# Side-chain replacements in a nanobody against a PIN family protein

The target was a putative toxin-antitoxin system toxin component of the PIN family, from Chloroflexota, or possibly one domain of it.

Target sequence: MIVVLDTSVIISALLSAEGPPAQIIDLWEAGVFDVAISTPLLDELKRALDYPQVKKFQKMTPDEINTLLGRWSTLSVYVEPEVALEVVEDDPDDNRVLECAVAAKANYIISGDKHLLDLGEYRGIEVLPPAGFIVLLSL

Starting nanobody (VHH), numbered sequentially along the chain: DVQLQESGGGLVQAGGSLRLSCAASGSISDFALVGWWRQAPGKEREFVARIWRGESPKLADSVKGRFTISIDSAENTLALQMNRLKPEDTAVYYCFAFKLKLYWGQGTQVTVSS

Structure prediction before any mutation:
């Protein structure tokens, strides 16, 4: 099972130790599913970690963040998208998520973003909110 | 709420063996996922082993061939058999179980002396 996590899901997991985003990261680290990442998504995550509203609430030092990113990079399945997508006109970052998912032949995209969730599915890749994915894994 | 209780930790010489057990307040077989994590002092927690939906067990590369994970249905426990222990296996070992929510035990100390 191959999954792509939207950057906001990863950020939510870092800001709160409880709730579906944090549980998804825990289940990933337990080897329940594989997470695919691409260079554009990793770059987006690095930018999001520098946002004032994220830095204000997250408790890690720059060295701790680098160690975490290094560990997650080792756990991740890396893909390089071959085709640029323009499925979501108003959000280029959502298109980067779709491109990664297509390149990885992912089963799921996990996102709280309305634009991605409104698609429901793209090329057989199902879009689920974090809580929906937790329920799916419990079946 | 589910309660998990680990037992079987202790002090052992390098090359020795220990068997950890985890008891659950409900049936251990009812969880979609059961497994073991460990955390050494000053380090992040590390995945050790898990059983997913009754599928073949998965073990971390660092313990493959030395550790075995199993469910004892008669005793209603999750077990971790640890053989050929090394000093780097020294950690607090935590049982975890997942069904709609991820539950953790309080942990049991394993200390491997050289």
């Amino acid at each position: 099972m191959i999954v792509v996590l939207d950057t906001s899901v990863i950020i939510s997991a870092l800001l709160s130790a409880e709730g579906p985003p944090a549980q998804i990261i825990d289940l990933w680290e337990a080897g329940v599913f594989d997470v695919a990442i691409s260079t554009p998504l990793l770059d987006e995550l690095k930018r999001a970690l520098d946002y004032p509203q994220v830095k204000k609430f997250q408790k890690m030092t720059p060295d701790e963040i680098n160690t975490l990113l290094g560990r997650w990079s080792t756990l991740s399945v890396y893909v390089e998208p071959e085709v640029a997508l323009e499925v979501v006109e108003d959000d280029p970052d959502d298109n980067r998520v779709l491109e990664c998912a297509v390149a990885a032949k992912a089963n799921y995209i996990i996102s709280g973003d309305k634009h991605l969730l409104d698609l429901g599915e793209y090329r057989g890749i199902e879009v689920l909110p974090p809580a929906g994915f937790i329920v799916l894994l419990s079946l | 709420d589910v309660q998990l209780q680990e037992s079987g930790g202790g002090l052992v010489q390098a090359g020795g063996s220990l068997r950890l057990s985890c008891a659950a307040s409900g049936s251990i077989s009812d969880f979609a996922l059961v497994g073991w994590w460990r955390q050494a002092p000053g380090k992040e927690r590390e995945f050790v082993a898990r059983i997913w939906r009754g599928e073949s067990p998965k073990l971390a590369d660092s313990v493959k061939g030395r550790f075995t994970i199993s469910i004892d249905s008669a005793e209603n426990t999750l077990a971790l058999q640890m053989n050929r222990l090394k000093p780097e296996d020294t950690a607090v070992y935590y049982c975890f179980a997942f069904k709609l929510k991820l539950y953790w035990g309080q942990g049991t100390q394993v200390t491997v002396s050289s």

All structures and binding effects described here were predicted by computation, and none was measured.

## The CDR loops and the target's C-terminal end

A32P improved predicted binding greatly over the starting design. In CDR1 of the binder, Ala32 had only grazed the target's Leu137 and Ser138, and proline did the same. Elsewhere, the binder's Arg50 gained a hydrogen bond to the backbone of target Ala30, while its Phe96 stopped packing on that residue. Proline restricts backbone motion and may have steadied the loop, since its own contacts did not explain the gain. This candidate became the working design.

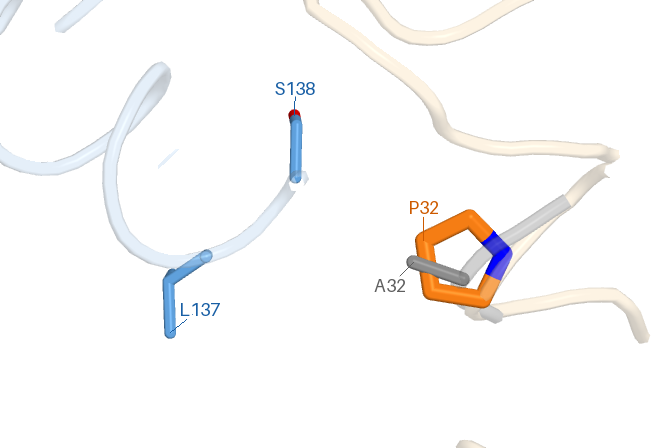
A32P beside target Leu137 and Ser138, with the old side chain in gray, the new one in orange and target residues in blue. In every panel, a dashed line is a polar contact in that particular model; the description keeps to bonds found in a majority of the models.

The computed verdict on R53E was much weaker binding than in the working design. Arg53, in CDR2, had formed hydrogen bonds to the backbone of target Leu137 and Leu139, whereas the glutamate candidate could not be placed reliably on the target. Arginine can donate hydrogen bonds to the carbonyls exposed where a helix ends. Glutamate cannot, and its negative charge was probably unwelcome there.

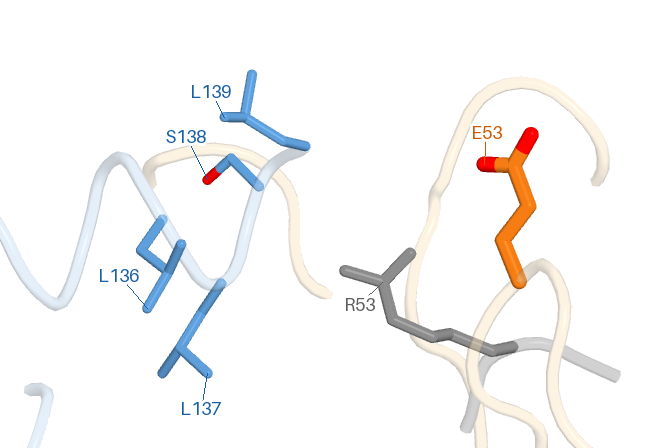
R53E with target residues Leu136 to Leu139.

Predicted affinity following F96Y turned out lower. At the base of CDR3, tyrosine packed against target Ala30, which phenylalanine had merely brushed. However, the binder's Lys58 lost its contact with target Gly31, and its Leu102 no longer packed on target Gln23. Making room for the hydroxyl may have shifted the binder, trading better contacts for a local one.

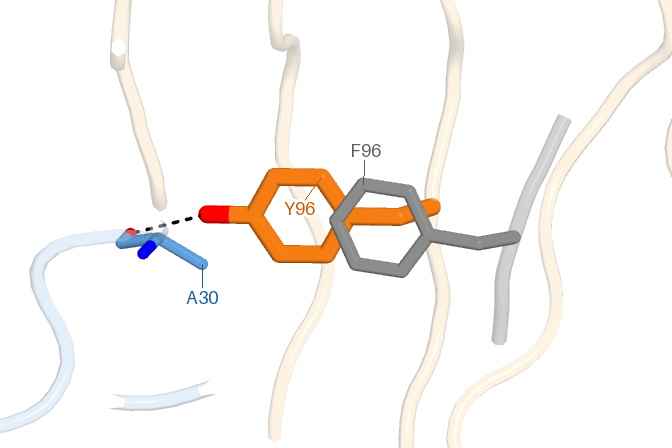
F96Y next to target Ala30.

Introducing W52N+R53M sharply lowered the expected affinity. In CDR2, Trp52 had lain against the target's Val32 and Leu137, next to the hydrogen bonds of Arg53, and the candidate yielded no dependable complex. Asparagine offers little hydrophobic surface and the methionine side chain donates no hydrogen bonds, so either replacement could have been responsible.

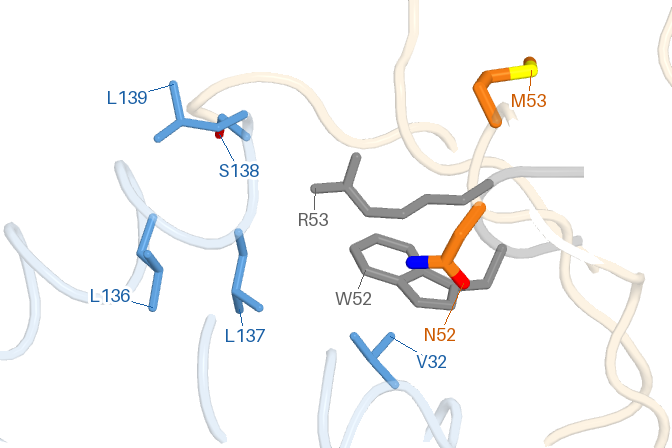
W52N+R53M with target Val32 and Leu136 to Leu139.

For L33A, modelled binding was about the same. Leu33 in CDR1 had packed on target Val32, and alanine kept no consistent contact, although the neighbouring Pro32 now settled against target Ser138. The leucine contact thus appeared dispensable, or was offset by the new one. The working design still carried A32P alone.

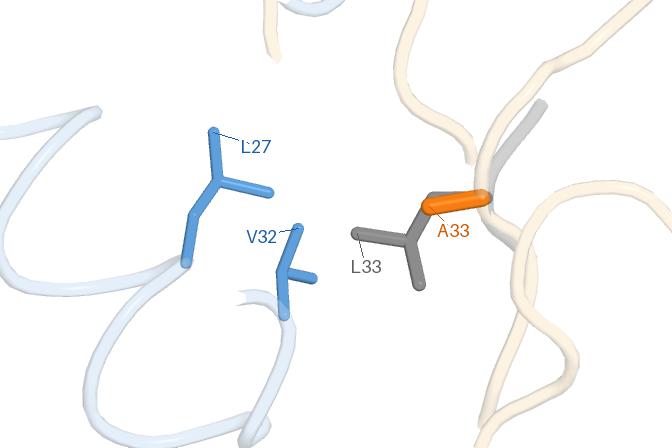
L33A near target Leu27 and Val32.

## CDR3 and the target's helices

With F98Y, predicted binding deteriorated severely. Phe98 in CDR3 had rested on a hydrophobic patch formed by target Leu27, Ile134 and Leu137, and no trustworthy arrangement emerged with tyrosine. The two side chains differ only by a hydroxyl, which suggested that the patch had neither room nor a hydrogen-bonding partner for it.

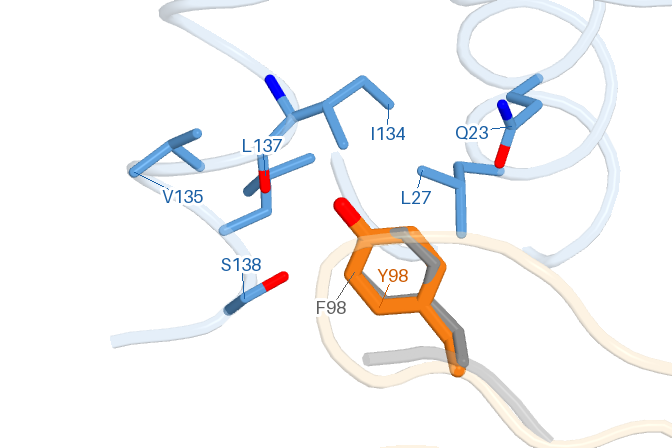
F98Y laid onto the earlier design's pose, among target Leu27, Ile134, Leu137 and nearby residues.

L100F was judged an improvement in predicted binding. Both leucine and phenylalanine at this CDR3 position packed on target Val135 and Ser138 and made a backbone hydrogen bond to Ser138. As the partners were unchanged, the broader ring may simply have covered the end of the helix more fully. Phe100 joined Pro32 in the working design.

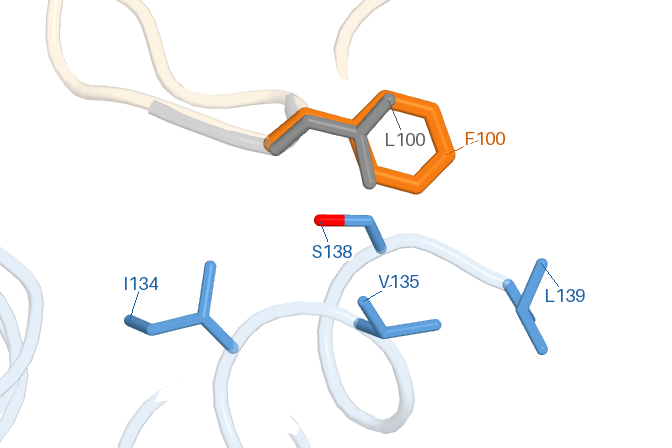
L100F with target Ile134, Val135, Ser138 and Leu139.

Computed affinity after L33A+L102I was higher. Ala33 again gave up the contact with target Val32. In CDR3, Ile102 kept the leucine's backbone hydrogen bond to target Gln23 and its packing on Gln23 and Asp26, and also reached Leu27. The binder's Pro32 gained contact with target Ser138, while framework residues Trp37 and Phe47 gained contacts with target Asp26 and Glu29, respectively.

Because L33A had been neutral in an earlier background, a better fit of the branched isoleucine was the likelier cause, although L102I was not tested alone. Both replacements were carried into the working design.

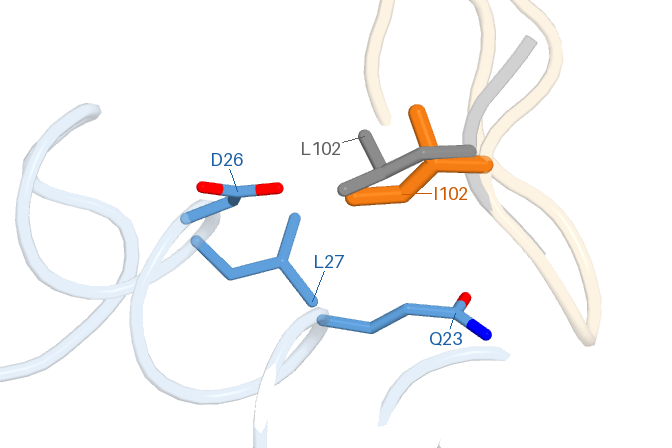
L102I against target Gln23, Asp26 and Leu27.

Bringing W52Y+I102Y into the binder reduced its predicted affinity substantially. Tyr52 still packed on target Val32, but exchanged the tryptophan's packing on Leu137 for a hydrogen bond to that residue's backbone. Tyr102 stayed against target Gln23, Asp26 and Leu27 but lost the backbone hydrogen bond to Gln23. Contacts also disappeared between the binder's Trp37, Lys58 and Phe100 and the target's Glu29, Gly31 and Leu139, respectively. Such scattered losses suggested that the binder had been nudged out of position, though by which tyrosine was unclear.

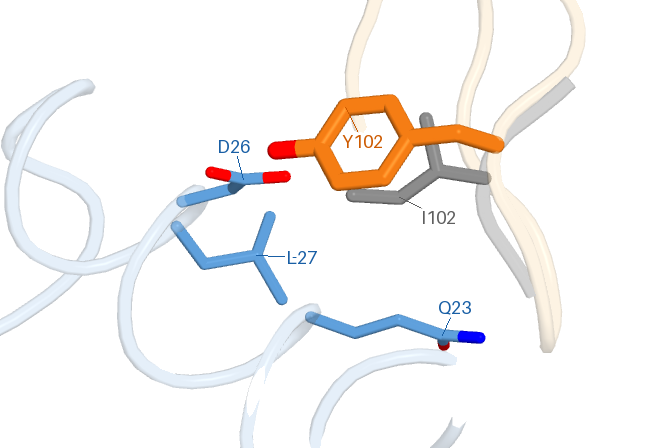
I102Y with target Gln23, Asp26 and Leu27.

For F100L, expected binding was lower. In the working design Phe100 now also touched target Leu139. Leucine preserved the packing on Val135 and Ser138 and the backbone hydrogen bond, but fell short of Leu139. This reversal supported the inference that the larger ring covered the target's C-terminal end better.

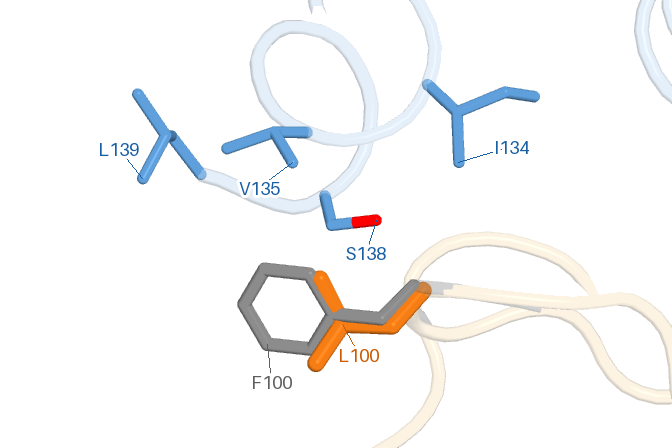
F100L beside target Ile134, Val135, Ser138 and Leu139.

## CDR2 and the far side of CDR3

R50I+I102E caused predicted binding to deteriorate drastically. Arg50 in CDR2 had packed on target Ala30 and hydrogen-bonded to the backbone of Ala30 and Gly31, while Ile102 had lain along the helix bearing target Gln23, Asp26 and Leu27. The candidate's position on the target was left uncertain. Isoleucine could not supply the arginine's hydrogen bonds, and glutamate would have put a negative charge beside Asp26, so both replacements were plausible causes.

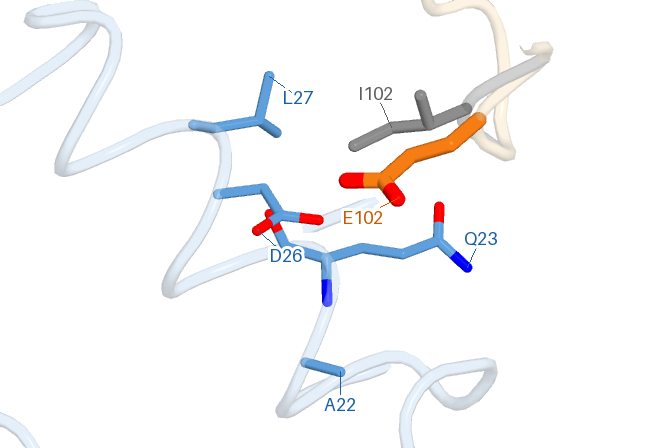
I102E laid onto the earlier design's pose, with target Ala22, Gln23, Asp26 and Leu27.

The modelled verdict on R53V+K58Y was far poorer binding. Val53 made no lasting contact where arginine had bonded to the backbone of target Leu137 and Leu139. Tyr58, also in CDR2, extended the lysine's packing on target Gly31 to Ala30. Meanwhile, the salt bridge from framework Glu44 to target Arg71 was lost, as was the packing of the binder's Trp52 on target Leu137. The result agreed with the earlier replacements of Arg53, although the tyrosine may have contributed.

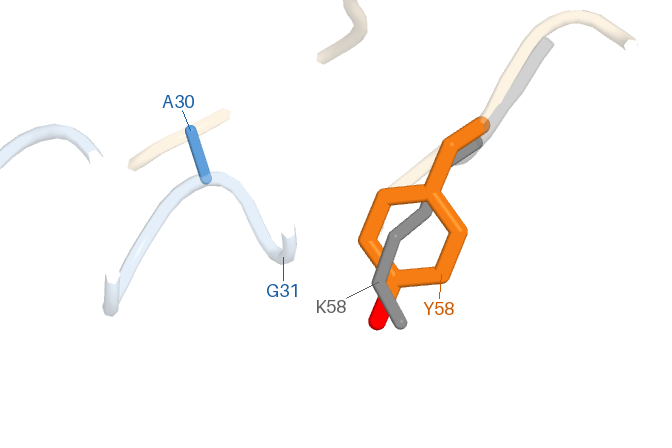
K58Y next to target Ala30 and Gly31.

Predicted affinity following K101R was essentially unchanged. Lysine and arginine at this CDR3 position both made only glancing contact with target Gln23. Exchanging one long, positive side chain for another at the rim of the interface apparently mattered little, and the working design kept Lys101.

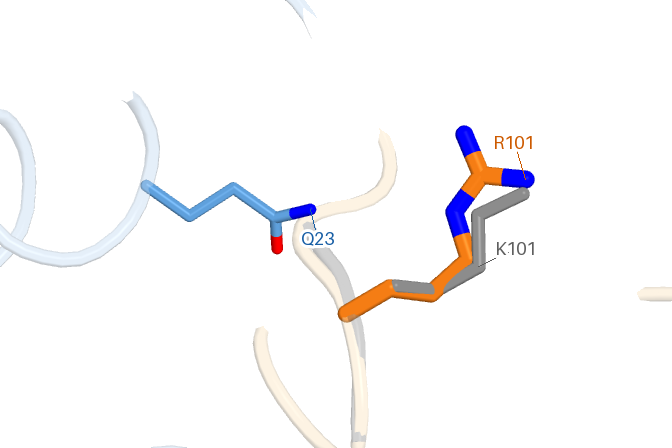
K101R near target Gln23.

Introducing K58Q+I102S lowered the computed affinity considerably. Gln58 scarcely reached target Gly31, on which lysine had packed. Ser102 only skimmed target Gln23 and Asp26, losing both the backbone hydrogen bond and the contact with Leu27. A new contact between the binder's Phe96 and target Leu27 did not compensate. Serine was probably too small and polar to cover this helix, but its effect could not be separated from that of the glutamine.

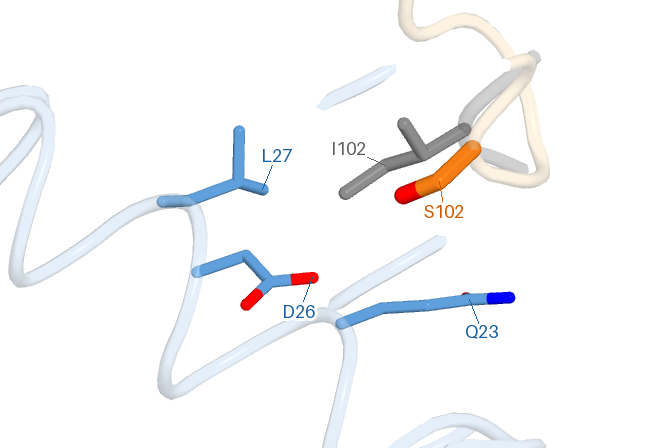
I102S with target Gln23, Asp26 and Leu27.

For R50F, predicted binding was much lower. Phenylalanine packed on target Leu27, Ala30 and Val32, but could not replace the arginine's hydrogen bonds to the backbone of Ala30 and Gly31. The binder's Lys58 picked up a hydrogen bond to the Gly31 backbone, while its Glu44 lost the salt bridge to target Arg71 and its Phe47 lost contact with target Glu29. Added hydrophobic packing seemed a poor substitute for a donor at this helix end.

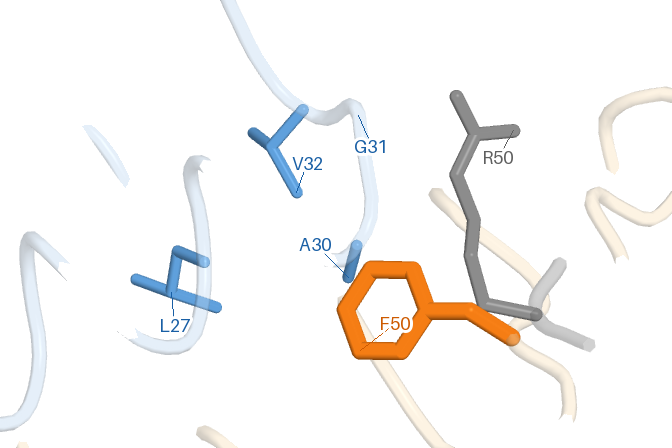
R50F among target Leu27, Ala30, Gly31 and Val32.

## The tip of CDR3

With F100L+K101R, modelled binding fell steeply. Phe100 had covered target Val135, Ser138 and Leu139, and Lys101 had lightly touched Gln23, but the candidate gave no reliable complex. Separately, F100L had been a plain loss and K101R neutral. The known contacts did not explain why the pair fared so much worse.

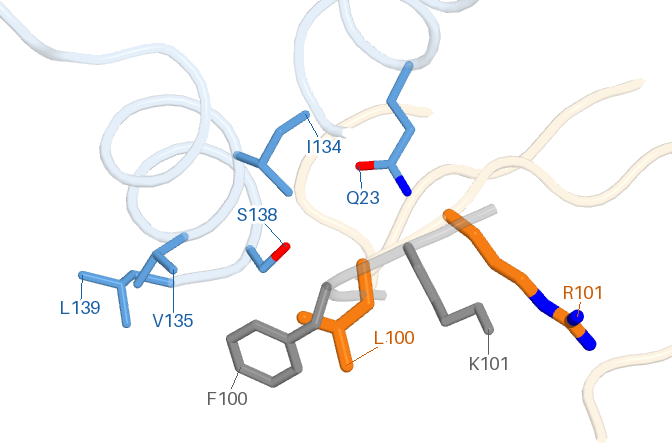
F100L+K101R with target Gln23, Ile134, Val135, Ser138 and Leu139.

F100T was likewise predicted to bind far more weakly than the working design. Where Phe100 had spread over target Val135, Ser138 and Leu139, threonine offered a short, partly polar side chain, and the binder could not be positioned with confidence. The order of phenylalanine, then leucine, then threonine was consistent with a need for broad hydrophobic cover.

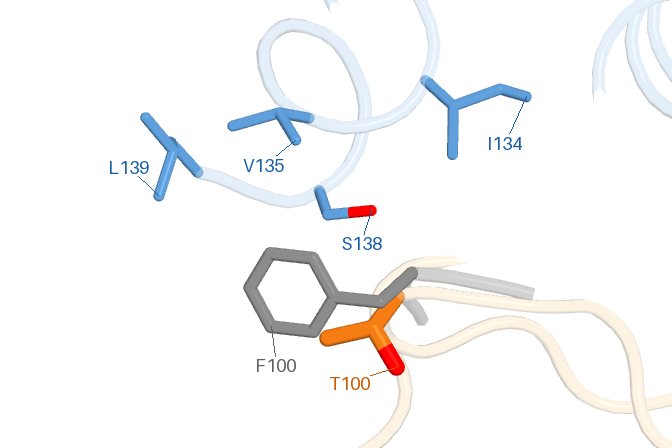
F100T laid onto the earlier design's pose, beside target Ile134, Val135, Ser138 and Leu139.

Expected affinity following F98I+K99R turned out much lower. Phe98 had occupied the patch of target Leu27, Ile134 and Leu137, whereas Lys99 had hardly met Ser138. No credible binding arrangement was found for the candidate. Given the sensitivity to F98Y, loss of the flat ring was the more likely cause, though neither replacement was examined alone.

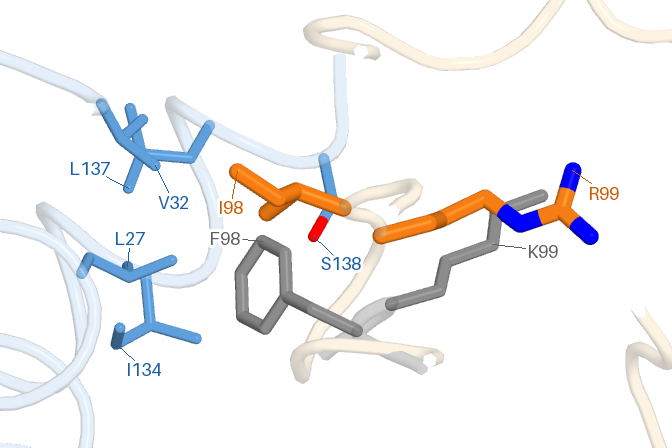
F98I+K99R with target Leu27, Val32, Ile134, Leu137 and Ser138.

## The interface as a whole

The best design overall carried A32P+L33A+L100F+L102I. Its interface was modelled with confidence, and it was predicted to bind far better than the starting nanobody.

Final sequence: DVQLQESGGGLVQAGGSLRLSCAASGSISDFPAVGWWRQAPGKEREFVARIWRGESPKLADSVKGRFTISIDSAENTLALQMNRLKPEDTAVYYCFAFKFKIYWGQGTQVTVSS

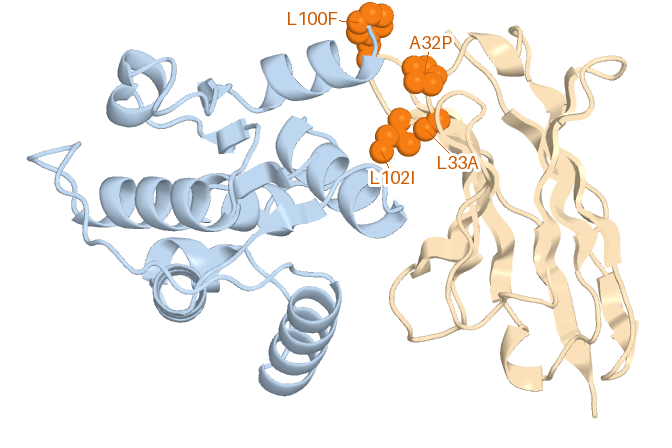
The final complex, with the target in pale blue, the binder in pale orange and the side chains that differ from the start as orange spheres.

The predictions favored a binder that covered the target's hydrophobic helical surfaces with closely fitted side chains. These were Phe98 on target Leu27, Ile134 and Leu137, the large ring of Phe100 on target Val135, Ser138 and Leu139, and, on less direct evidence, Ile102 along target Gln23 to Leu27 and Trp52 on target Val32 and Leu137. They also favored hydrogen-bond donors at the helix ends, with Arg50 addressing the target backbone at Ala30 and Gly31, and Arg53 that at Leu137 and Leu139. Proline was preferred at binder position 32, while positions 33 and 101 each tolerated a lone replacement. Framework Glu44 and Arg45 formed salt bridges with target Arg71 and Asp26, but were never varied.

The predictions argued against replacing Arg50 or Arg53, adding a hydroxyl to Phe96 or Phe98, and shrinking Phe100. Aromatic, acidic and small polar residues at binder position 102 were also disfavored, although each was seen only alongside another replacement.